# Binder replacements across the surface of a deazaflavin-dependent oxidoreductase

The target is a deazaflavin-dependent oxidoreductase of the nitroreductase family, from Streptomycetaceae.

Target sequence: MSEATERVERNQLVINQFRANGGVLGGGGLPMLLLTTTGARTGRRLTSPMAYATDGDRLIVFAANGGRPQNPNWLHNLRAAPDAHVEVGTDSFDVRATITEGAERDRLWAAQLRTAPFFADFQARAGRTIPVVALTRV

Starting binder, the first reference: MTIIELMDKYFDGTGGDQYLMVWFMQKAYELGLKTDEDYYKLLKEFRKELPPSEAKILEEVIEAWEKR

This is the structural model for those sequences.
């Protein structure tokens, strides 16, 4: 079995757990969602579990990529196709993604640091400004 | 090379692995862990609580760290 196939299988197991447990993953305590984006090169849908915050009616996700210097694939997908799908808890709905900038981005990042201070370590290791993406239900 | 840098080498950014890094760092923060030795011990305990696919990638990191 190829390394790429193993990674797809691991991602699917996490997705299955999310759905089976009413949208709860692990003992980490941060709220999690599933984001389904359209692959920029293939047109195929990719579903990614990630932590999120809220800002009014919007869901906020962070392209921290575990502190890696590269942006995650789902961000590249959203830049090419900003319509996406979200699963939160047992809810499921379509969203439109906006990559936040300037003071809005900084406000949302600061809010994340108040509830999850270890994101500062992700920022320090990444060596890039971590994009902060707002997801608006459509 | 730190153990976090080694984890970055073995983790890929496709979603499942990214969420493992968030889990790990949150747990490390809650426990006040600060050193590679502390993180290494946490990795060994953390793999025991994961599905086999995630446990395998942590095993690879653990083995690489031990052989450094």

Structures and binding outcomes alike are computed here, not measured, and experiments might show something different.

## Helix 2 opposite Arg10 and Phe118

Round 1. Phenylalanine in place of Asp17, leucine in place of Met25 and serine in place of Ile57 / the target: predicted unfavorable. The reference stays. In it, the binder's Asp17 and Met25 lie on helix 2: Asp17 forms a salt bridge with the target's Arg10, and Met25 rests against the target's Phe118, Asp121 and Phe122. Ile57, on helix 4, only grazes Arg10. The changed binder has no placement the model trusts, so its new contacts cannot be read. Phenylalanine has no charge to offer Arg10, which may be part of the cost, but the three replacements are not separated.

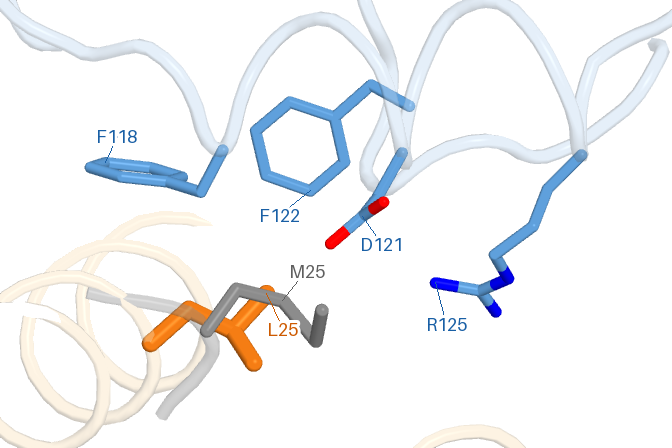
Leucine in place of Met25, with the old side chain gray, the new one orange, and the target's Phe118, Asp121, Phe122 and Arg125 blue. Here and below, any dashes link polar atoms that lie close in one sampled model; the text follows the consensus of the predictions, so the two can differ.

Round 2. For the binder carrying methionine in place of Phe11, phenylalanine in place of Tyr19 and arginine in place of Tyr29, the predicted association with the target is strongly disfavored relative to the reference, which is kept. Phe11, in the loop before helix 2, reaches the target's Arg68 through a backbone hydrogen bond. On helix 2, Tyr19 lies against the target's Leu25 and Met32, and Tyr29 against its Pro117 and Phe118. Again the model finds no dependable pose. A charged arginine probably suits the Pro117 and Phe118 surface less well than an aromatic ring, though the loss cannot be assigned to one position.

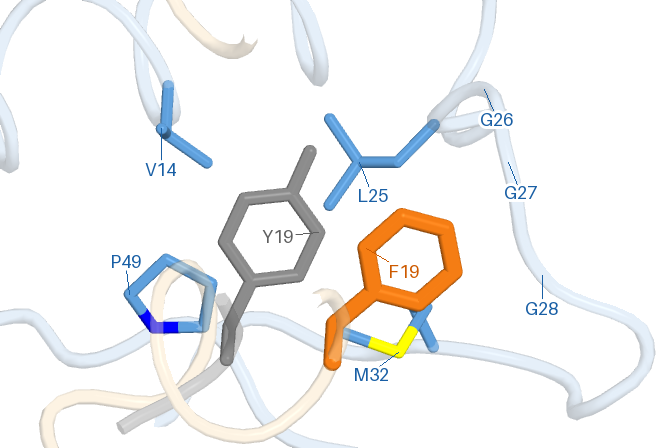
Phenylalanine in place of Tyr19, near the target's Val14, Leu25, Met32 and Pro49.

## The loop before helix 2, and helix 4

Round 3. Summary line: leucine in place of Gly15 and binding to the target. Predicted direction: none that is clear. The reference is unchanged. Gly15 sits in the loop before helix 2, at the edge of the target's Asn11, Ser48 and Pro49. Leucine makes fuller contact with the target's Asn11, Leu46 and Ser48, while the binder's Met25 loses its touch on Asp121. The added nonpolar bulk meets a partly polar surface, which may be why the extra contact brings no clear gain.

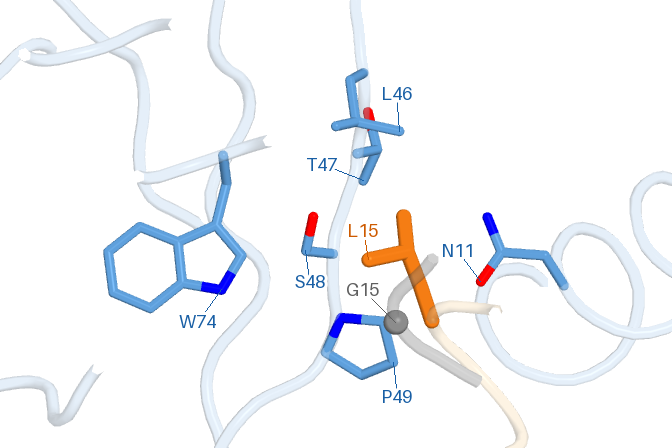
Leucine in place of Gly15, near the target's Asn11, Leu46, Ser48 and Pro49.

Round 4. For the binder in complex with the target, the variant with glutamic acid in place of Gln26 and phenylalanine in place of Ser53 is predicted to be roughly affinity-neutral, and neither replacement is carried forward. On helix 2, Gln26 rests against the target's Phe118. Glu26 keeps that contact, and its side chain hydrogen-bonds to the backbone of the target's Gly29. On helix 4, Ser53 touches the target's Leu13; Phe53 covers both Leu13 and Arg10. The binder's Gln18 also gains a hydrogen bond to the backbone of Gly66. The contacts look richer, and they do not explain the level result.

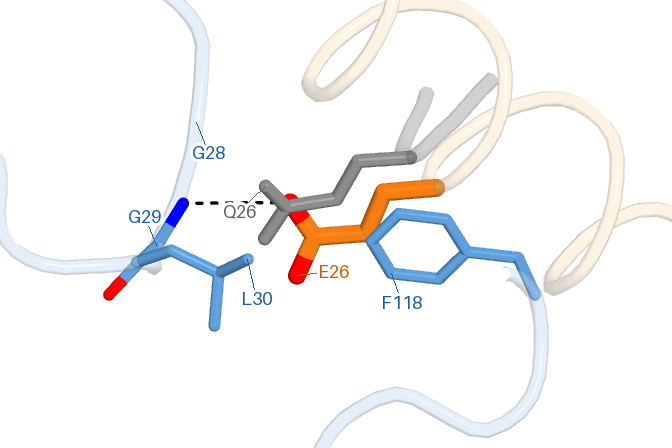
Glutamic acid in place of Gln26, near the target's Gly28, Gly29, Leu30 and Phe118.

Round 5. Carrying arginine in place of Phe11 and tyrosine in place of Lys56, the binder is modelled to form an interaction with the target that about matches that of the reference, which stays as it is. Arg11 keeps the backbone hydrogen bond to the target's Arg68 and also lies against that residue. On helix 4, Lys56 has no steady partner, whereas Tyr56 contacts and hydrogen-bonds to the target's Arg10. Gln18 gains a hydrogen bond to the target's Asn65. Two positive charges now sit close together at Arg11 and Arg68, and their repulsion may offset the new contacts.

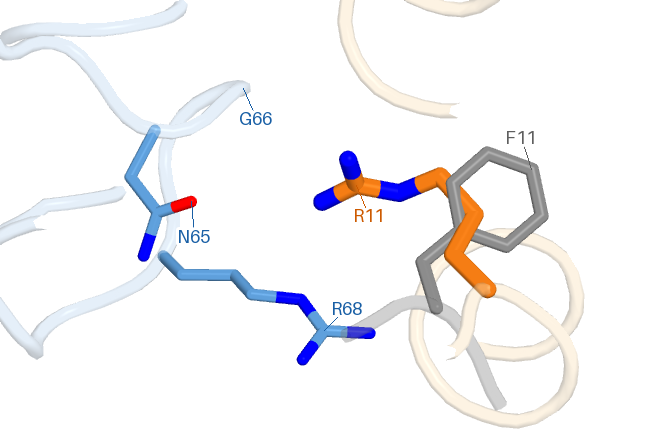
Arginine in place of Phe11, near the target's Asn65, Gly66 and Arg68.

## Helix 2 beside Gly66 and Phe118

Round 6. If we introduce tyrosine in place of Met21 and asparagine in place of Gln26, what we expect to see is looser binding, so the reference holds. Both positions are on helix 2. In the reference, Met21 lies against the target's Gly66 and Phe122, and Gln26 against its Phe118. With both changed, the binder's position on the target becomes uncertain and no new contacts can be described. Tyrosine is bulkier than methionine and may crowd its surroundings, but the shorter asparagine could equally be responsible.

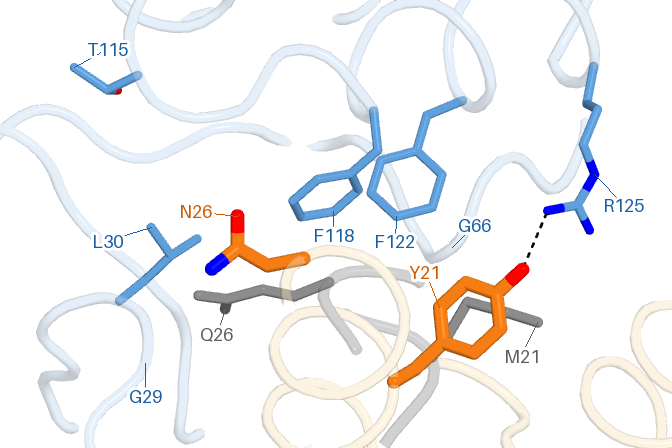
Tyrosine in place of Met21 and asparagine in place of Gln26, near the target's Gly66, Phe118 and Phe122.

Round 7. Lysine in place of Gln26 and leucine in place of Pro51 / the target: no clear effect predicted. Neither is kept. Lys26 holds the contact with the target's Phe118 and adds one with Leu30. In the loop before helix 4, Pro51 only skims the target's Gln17, while Leu51 rests firmly on it. Gln18 gains a hydrogen bond to the backbone of Gly66 and Ile57 settles on Arg10, but Trp23 gives up its contact with Gly26. These gains and the loss may roughly cancel.

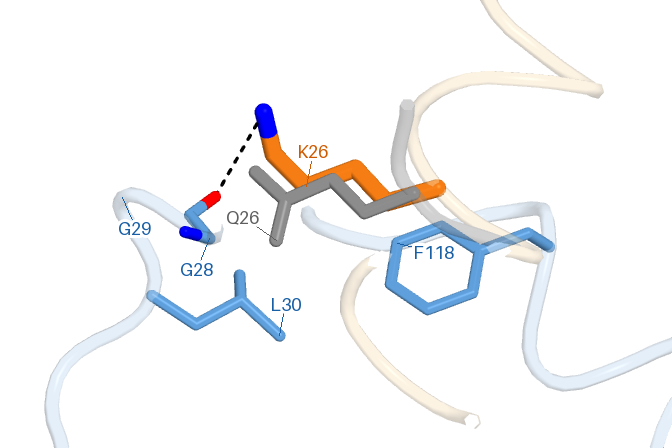
Lysine in place of Gln26, near the target's Gly28, Gly29, Leu30 and Phe118.

## The loop facing Asn11, Arg7 and Asn73

Round 8. For the binder carrying histidine in place of Thr14, the association with the target is predicted to be about on par with the reference, which is retained. Thr14 lies in the loop before helix 2 and just reaches the target's Asn11. His14 instead rests against the target's Arg10. Elsewhere, Lys27 gains a hydrogen bond to the backbone of Gly27 in the target, and Ile57 gains contact with Arg10. The contacts do not show why these additions leave the prediction level.

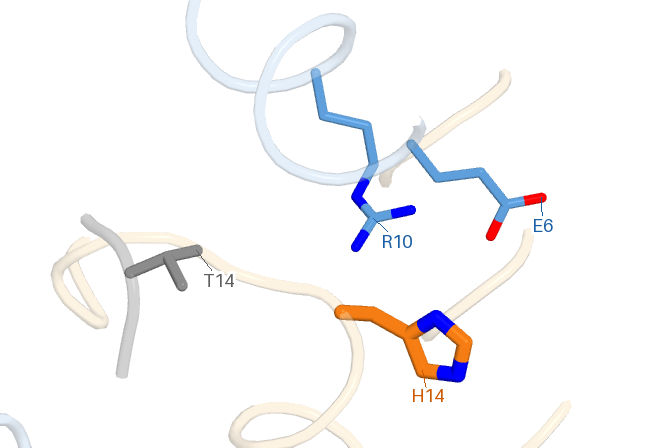
Histidine in place of Thr14, near the target's Glu6 and Arg10, with the old binder laid onto the new pose.

Round 9. Summary line: proline in place of Asp12, glutamic acid in place of Gln18 and glutamic acid in place of Gln26, and binding to the target. Predicted direction: none that is clear. The reference carries on unchanged. Asp12, in the loop, forms a salt bridge with the target's Arg7; Pro12 cannot, and rests against Arg10 instead. Glu18, however, forms salt bridges with both Arg7 and Arg68, where Gln18 had only touched Asn65. Glu26 stays on Phe118, and the binder's Glu60 pairs with Arg10. The negative charge lost at position 12 may thus be made good from position 18.

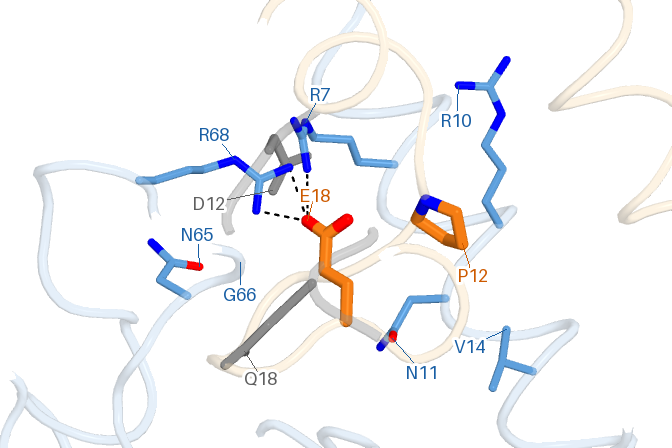
Proline in place of Asp12 and glutamic acid in place of Gln18, near the target's Arg7, Arg10, Asn65 and Arg68.

Round 10. For the binder in complex with the target, the variant with aspartic acid in place of Thr14 is predicted to be a strongly affinity-enhancing change, and it becomes the new reference. Where Thr14 barely met Asn11, the side chain of Asp14 hydrogen-bonds to Asn73 and to the backbone of Asn73 and Trp74 in the target. Its own backbone bonds to Ser48, and it also touches Leu46 and Pro72. The short acidic side chain probably suits this polar pocket. As the only replacement in the round, it accounts for the predicted gain.

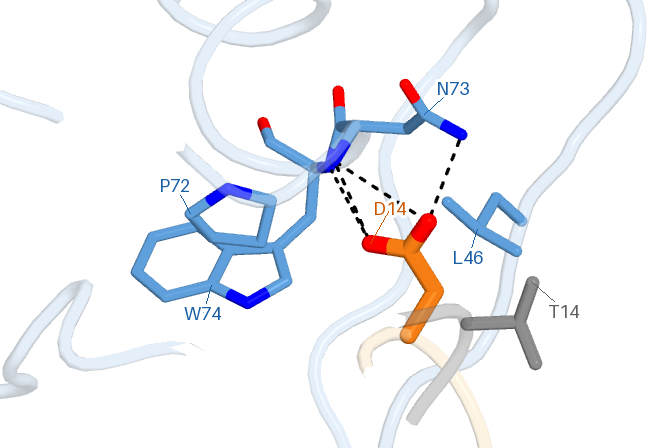
Aspartic acid in place of Thr14, near the target's Leu46, Pro72, Asn73 and Trp74.

## Helix 2 between Leu30 and Phe122

Round 11. Carrying serine in place of Met25 and glutamic acid in place of Gln26, the binder is modelled to form an interaction with the target that is stronger than that of the reference. Both join Asp14 in the new reference. Ser25 keeps contact with the target's Phe118 and Phe122 but leaves Asp121. Glu26 stays on Phe118 and exchanges a hydrogen bond to the backbone of Leu30 for one to that of Gly29. Asp8 gains a salt bridge with Arg68, and Trp23 a contact with Gly28. Glu26 brought no clear shift in two earlier combinations, so Ser25 may matter more here, but the pair is never separated.

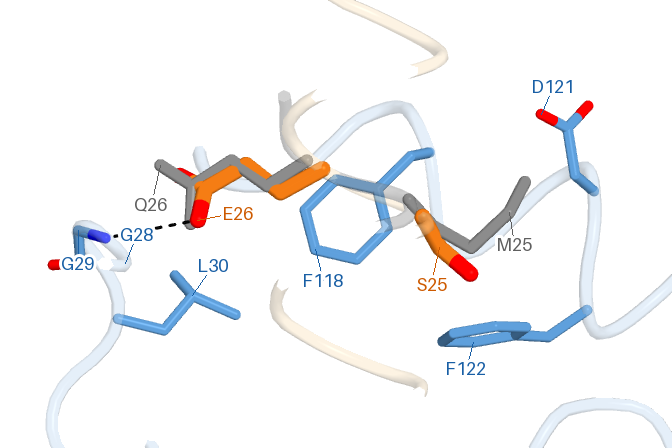
Serine in place of Met25 and glutamic acid in place of Gln26, near the target's Gly29, Leu30, Phe118 and Phe122.

Round 12. If we introduce alanine in place of Asp12 and serine in place of Ile57, what we expect to see is looser binding, and the reference stands. Asp12 lies against the target's Arg7, and Ala12 hardly meets it. Ser57 exchanges Ile57's contact with Arg10 for a hydrogen bond. Some contacts appear elsewhere, including a salt bridge from Glu60 to Arg10, but Asp14 loses its hydrogen bond to the backbone of Trp74. Removing a negative charge beside Arg7 is a likely cost, this time with no acid at position 18 to replace it. The share due to Ser57 is unknown.

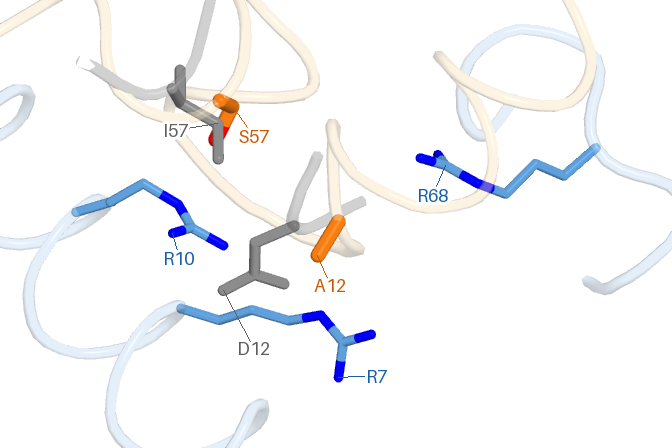
Alanine in place of Asp12 and serine in place of Ile57, near the target's Arg7, Arg10 and Arg68.

Round 13. Proline in place of Gly13, methionine in place of Trp23 and methionine in place of Glu26 / the target: predicted favorable. All three enter the reference. In the loop, Pro13 rests on the target's Arg68, which Gly13 scarcely reached. On helix 2, Met23 moves from Gly27 and Gly28 to Gly26 and Leu30, and Met26 gives up the hydrogen bond to Gly29 for contact with Leu30 while staying on Phe118. Gln18 gains a hydrogen bond to Arg68, and Tyr19 a contact with Pro49. Asp14 loses its links to Leu46, Ser48 and Pro72. Flexible, nonpolar methionine probably suits Leu30, though no single replacement can be credited.

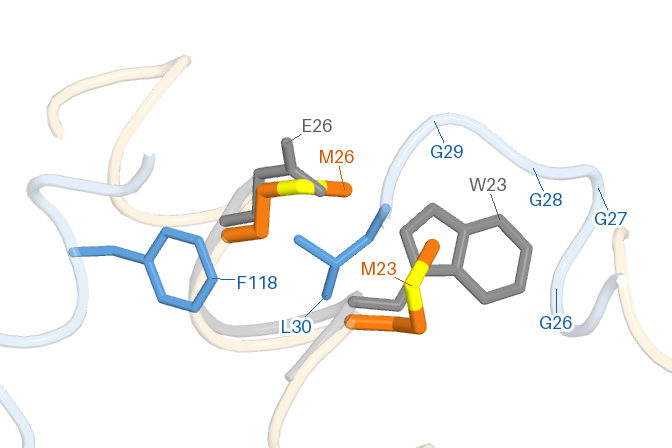
Methionine in place of Trp23 and of Glu26, near the target's Gly26, Gly29, Leu30 and Phe118.

Round 14. For the binder carrying proline in place of Val22 and leucine in place of Met26, the predicted association with the target is disfavored relative to the reference, which remains. Val22 touches the target's Phe118 and Phe122; Pro22 keeps only Phe122. Leu26 stays on Phe118 but trades Leu30 for Gly29. Gln18 also loses its hydrogen bond to Arg68, despite new contacts from Met21 and Ser53. Proline fits poorly inside a helix, a probable contributor, though Leu26 was not tried alone.

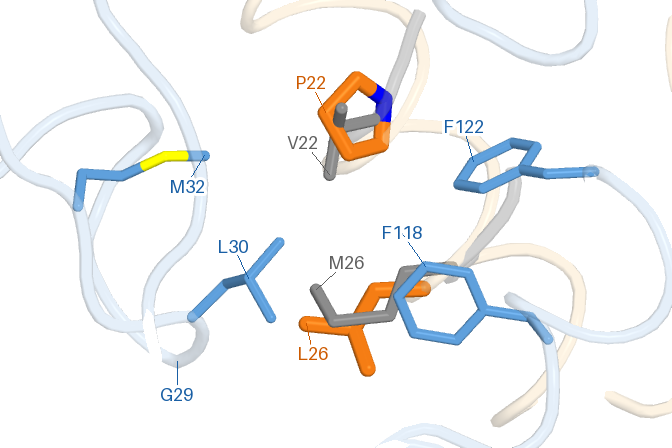
Proline in place of Val22 and leucine in place of Met26, near the target's Gly29, Leu30, Phe118 and Phe122.

Round 15. Summary line: methionine in place of Phe11, glutamic acid in place of Met26 and alanine in place of Glu54, and binding to the target. Predicted direction: downward. The reference is kept. Met11 preserves the backbone hydrogen bond to the target's Arg68. Glu26 keeps Phe118 but loses Leu30, and on helix 4, Ala54 loses Glu54's contact with Val14. Tyr19 also leaves Pro49. A charged side chain is probably a poorer match for Leu30 than methionine, but the three effects remain mixed.

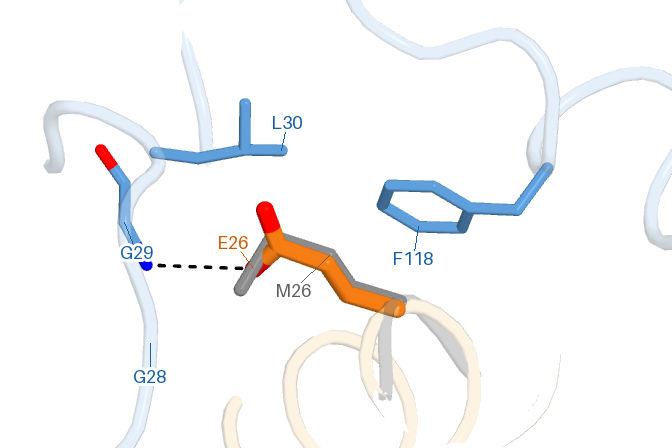
Glutamic acid in place of Met26, near the target's Gly28, Gly29, Leu30 and Phe118.

## Positions 11 to 19 near Arg68 and Pro49

Round 16. For the binder in complex with the target, the variant with serine in place of Phe11, methionine in place of Gly15 and valine in place of Pro51 is predicted to be a strongly affinity-reducing change, and none of it is kept. Ser11 shifts its backbone hydrogen bond to the target's Arg7 and bonds to Arg68 through its side chain. Met15 covers Arg7, Val8 and Asn11, while Val51 changes little. Asp14 regains contacts with Leu46, Ser48 and Asn73, yet Tyr19 leaves Pro49 and Ser25 leaves Phe118. The contacts do not account for so large a drop.

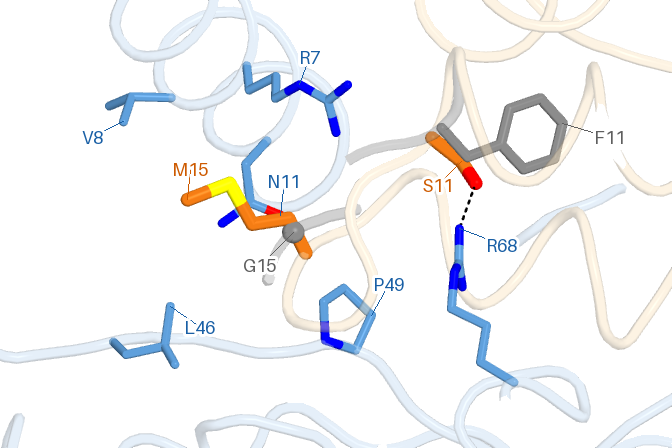
Serine in place of Phe11 and methionine in place of Gly15, near the target's Arg7, Val8, Asn11 and Arg68.

Round 17. Carrying phenylalanine in place of Gln18 and phenylalanine in place of Tyr19, the binder is modelled to form an interaction with the target that is much weaker than that of the reference, which stays. Phe18 lies on Asn65 and Gly66 but loses the hydrogen bond to Arg68. Phe19 keeps Val14, Leu25 and Met32 and loses Pro49. Asp14 again regains contacts, without rescuing the prediction. Both replacements remove polarity, which may hurt, but their separate costs are unknown.

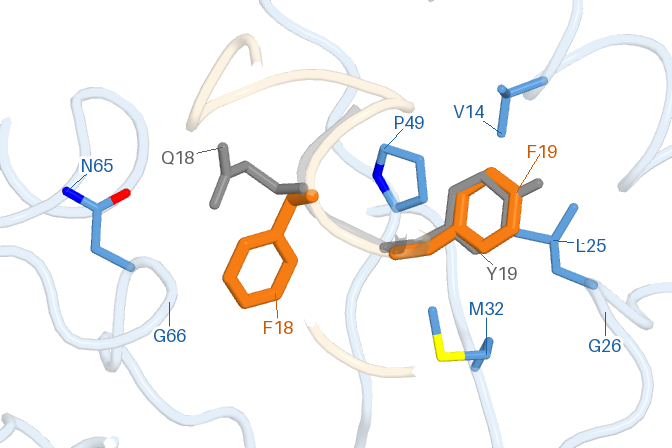
Phenylalanine in place of Gln18 and of Tyr19, near the target's Leu25, Met32, Pro49 and Asn65.

Round 18. If we introduce phenylalanine in place of Asp17, methionine in place of Gln18 and alanine in place of Tyr19, what we expect to see is much looser binding, so the reference is unchanged. Phe17 loses the salt bridge with the target's Arg10, Met18 loses the hydrogen bond to Arg68, and Ala19 only brushes Leu25 and Met32. Ile4, Phe11 and Pro13 also lose contacts with the target's arginines. Losing charge at 17 and aromatic bulk at 19 probably both contribute, though the round cannot divide the blame.

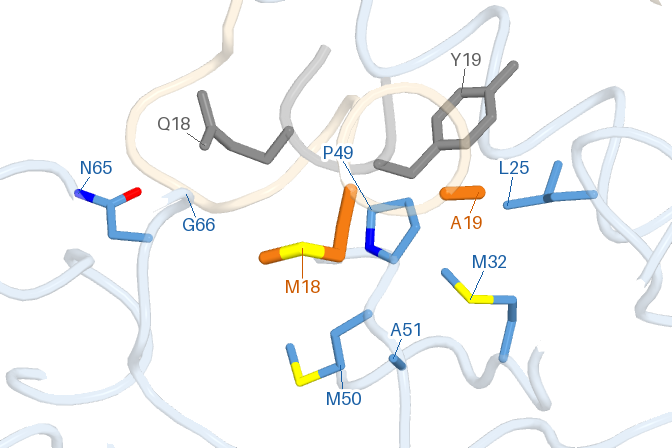
Methionine in place of Gln18 and alanine in place of Tyr19, near the target's Leu25, Met32, Pro49 and Asn65.

## The whole interface

The overall best is the reference set in round 13. It differs from the starting binder by Pro13, Asp14, Met23, Ser25 and Met26, and is predicted to bind far better.

Final binder: MTIIELMDKYFDPDGGDQYLMVMFSMKAYELGLKTDEDYYKLLKEFRKELPPSEAKILEEVIEAWEKR

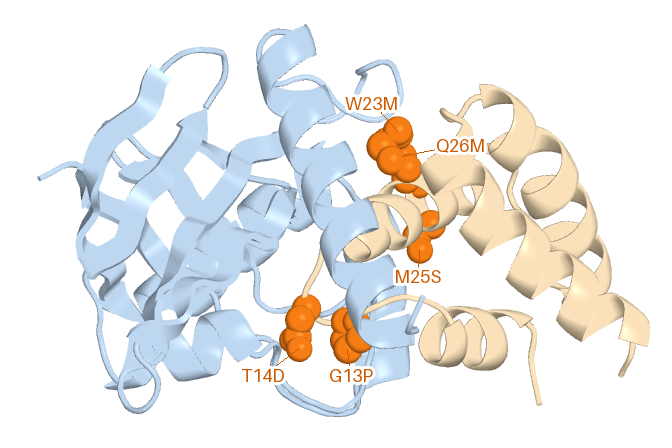
The whole final complex, with the target pale blue, the binder pale orange, and the side chains that differ from the start as orange spheres.

## What this target wants from a binder

The predictions favor a short acid at position 14, facing the target's Asn73. This is the clearest lesson, because aspartic acid was tried there alone, and histidine gave no clear change.

They also favor negative charge toward the target's arginines. Asp17 pairs with Arg10, and both combinations that removed it fared worse. Asp12 sits by Arg7; its loss looked tolerable only when Glu18 supplied a charge nearby. At position 18, a polar or acidic side chain that can reach Arg68 seems preferable to phenylalanine or methionine.

Tyrosine looks valuable at position 19, against Leu25, Met32 and Pro49: every combination that replaced it fell far behind. Tyr29 suits Pro117 and Phe118, and arginine there appeared only in a losing combination. Along the rest of helix 2, small Ser25 beside Phe118 and Phe122, and methionine at 23 and 26 near Leu30, belong to the best design, but their individual shares are unproven.

The things to avoid are proline within helix 2, loss of the acid at 17, and trimming of Tyr19, each with the caution that it was tested only alongside other replacements. Position 11 meets Arg68 mainly through its backbone, and its ideal side chain remains unclear. Extra bulk at position 15 or on helix 4 adds contacts without a clear predicted benefit, a reminder that more contact does not by itself mean tighter binding.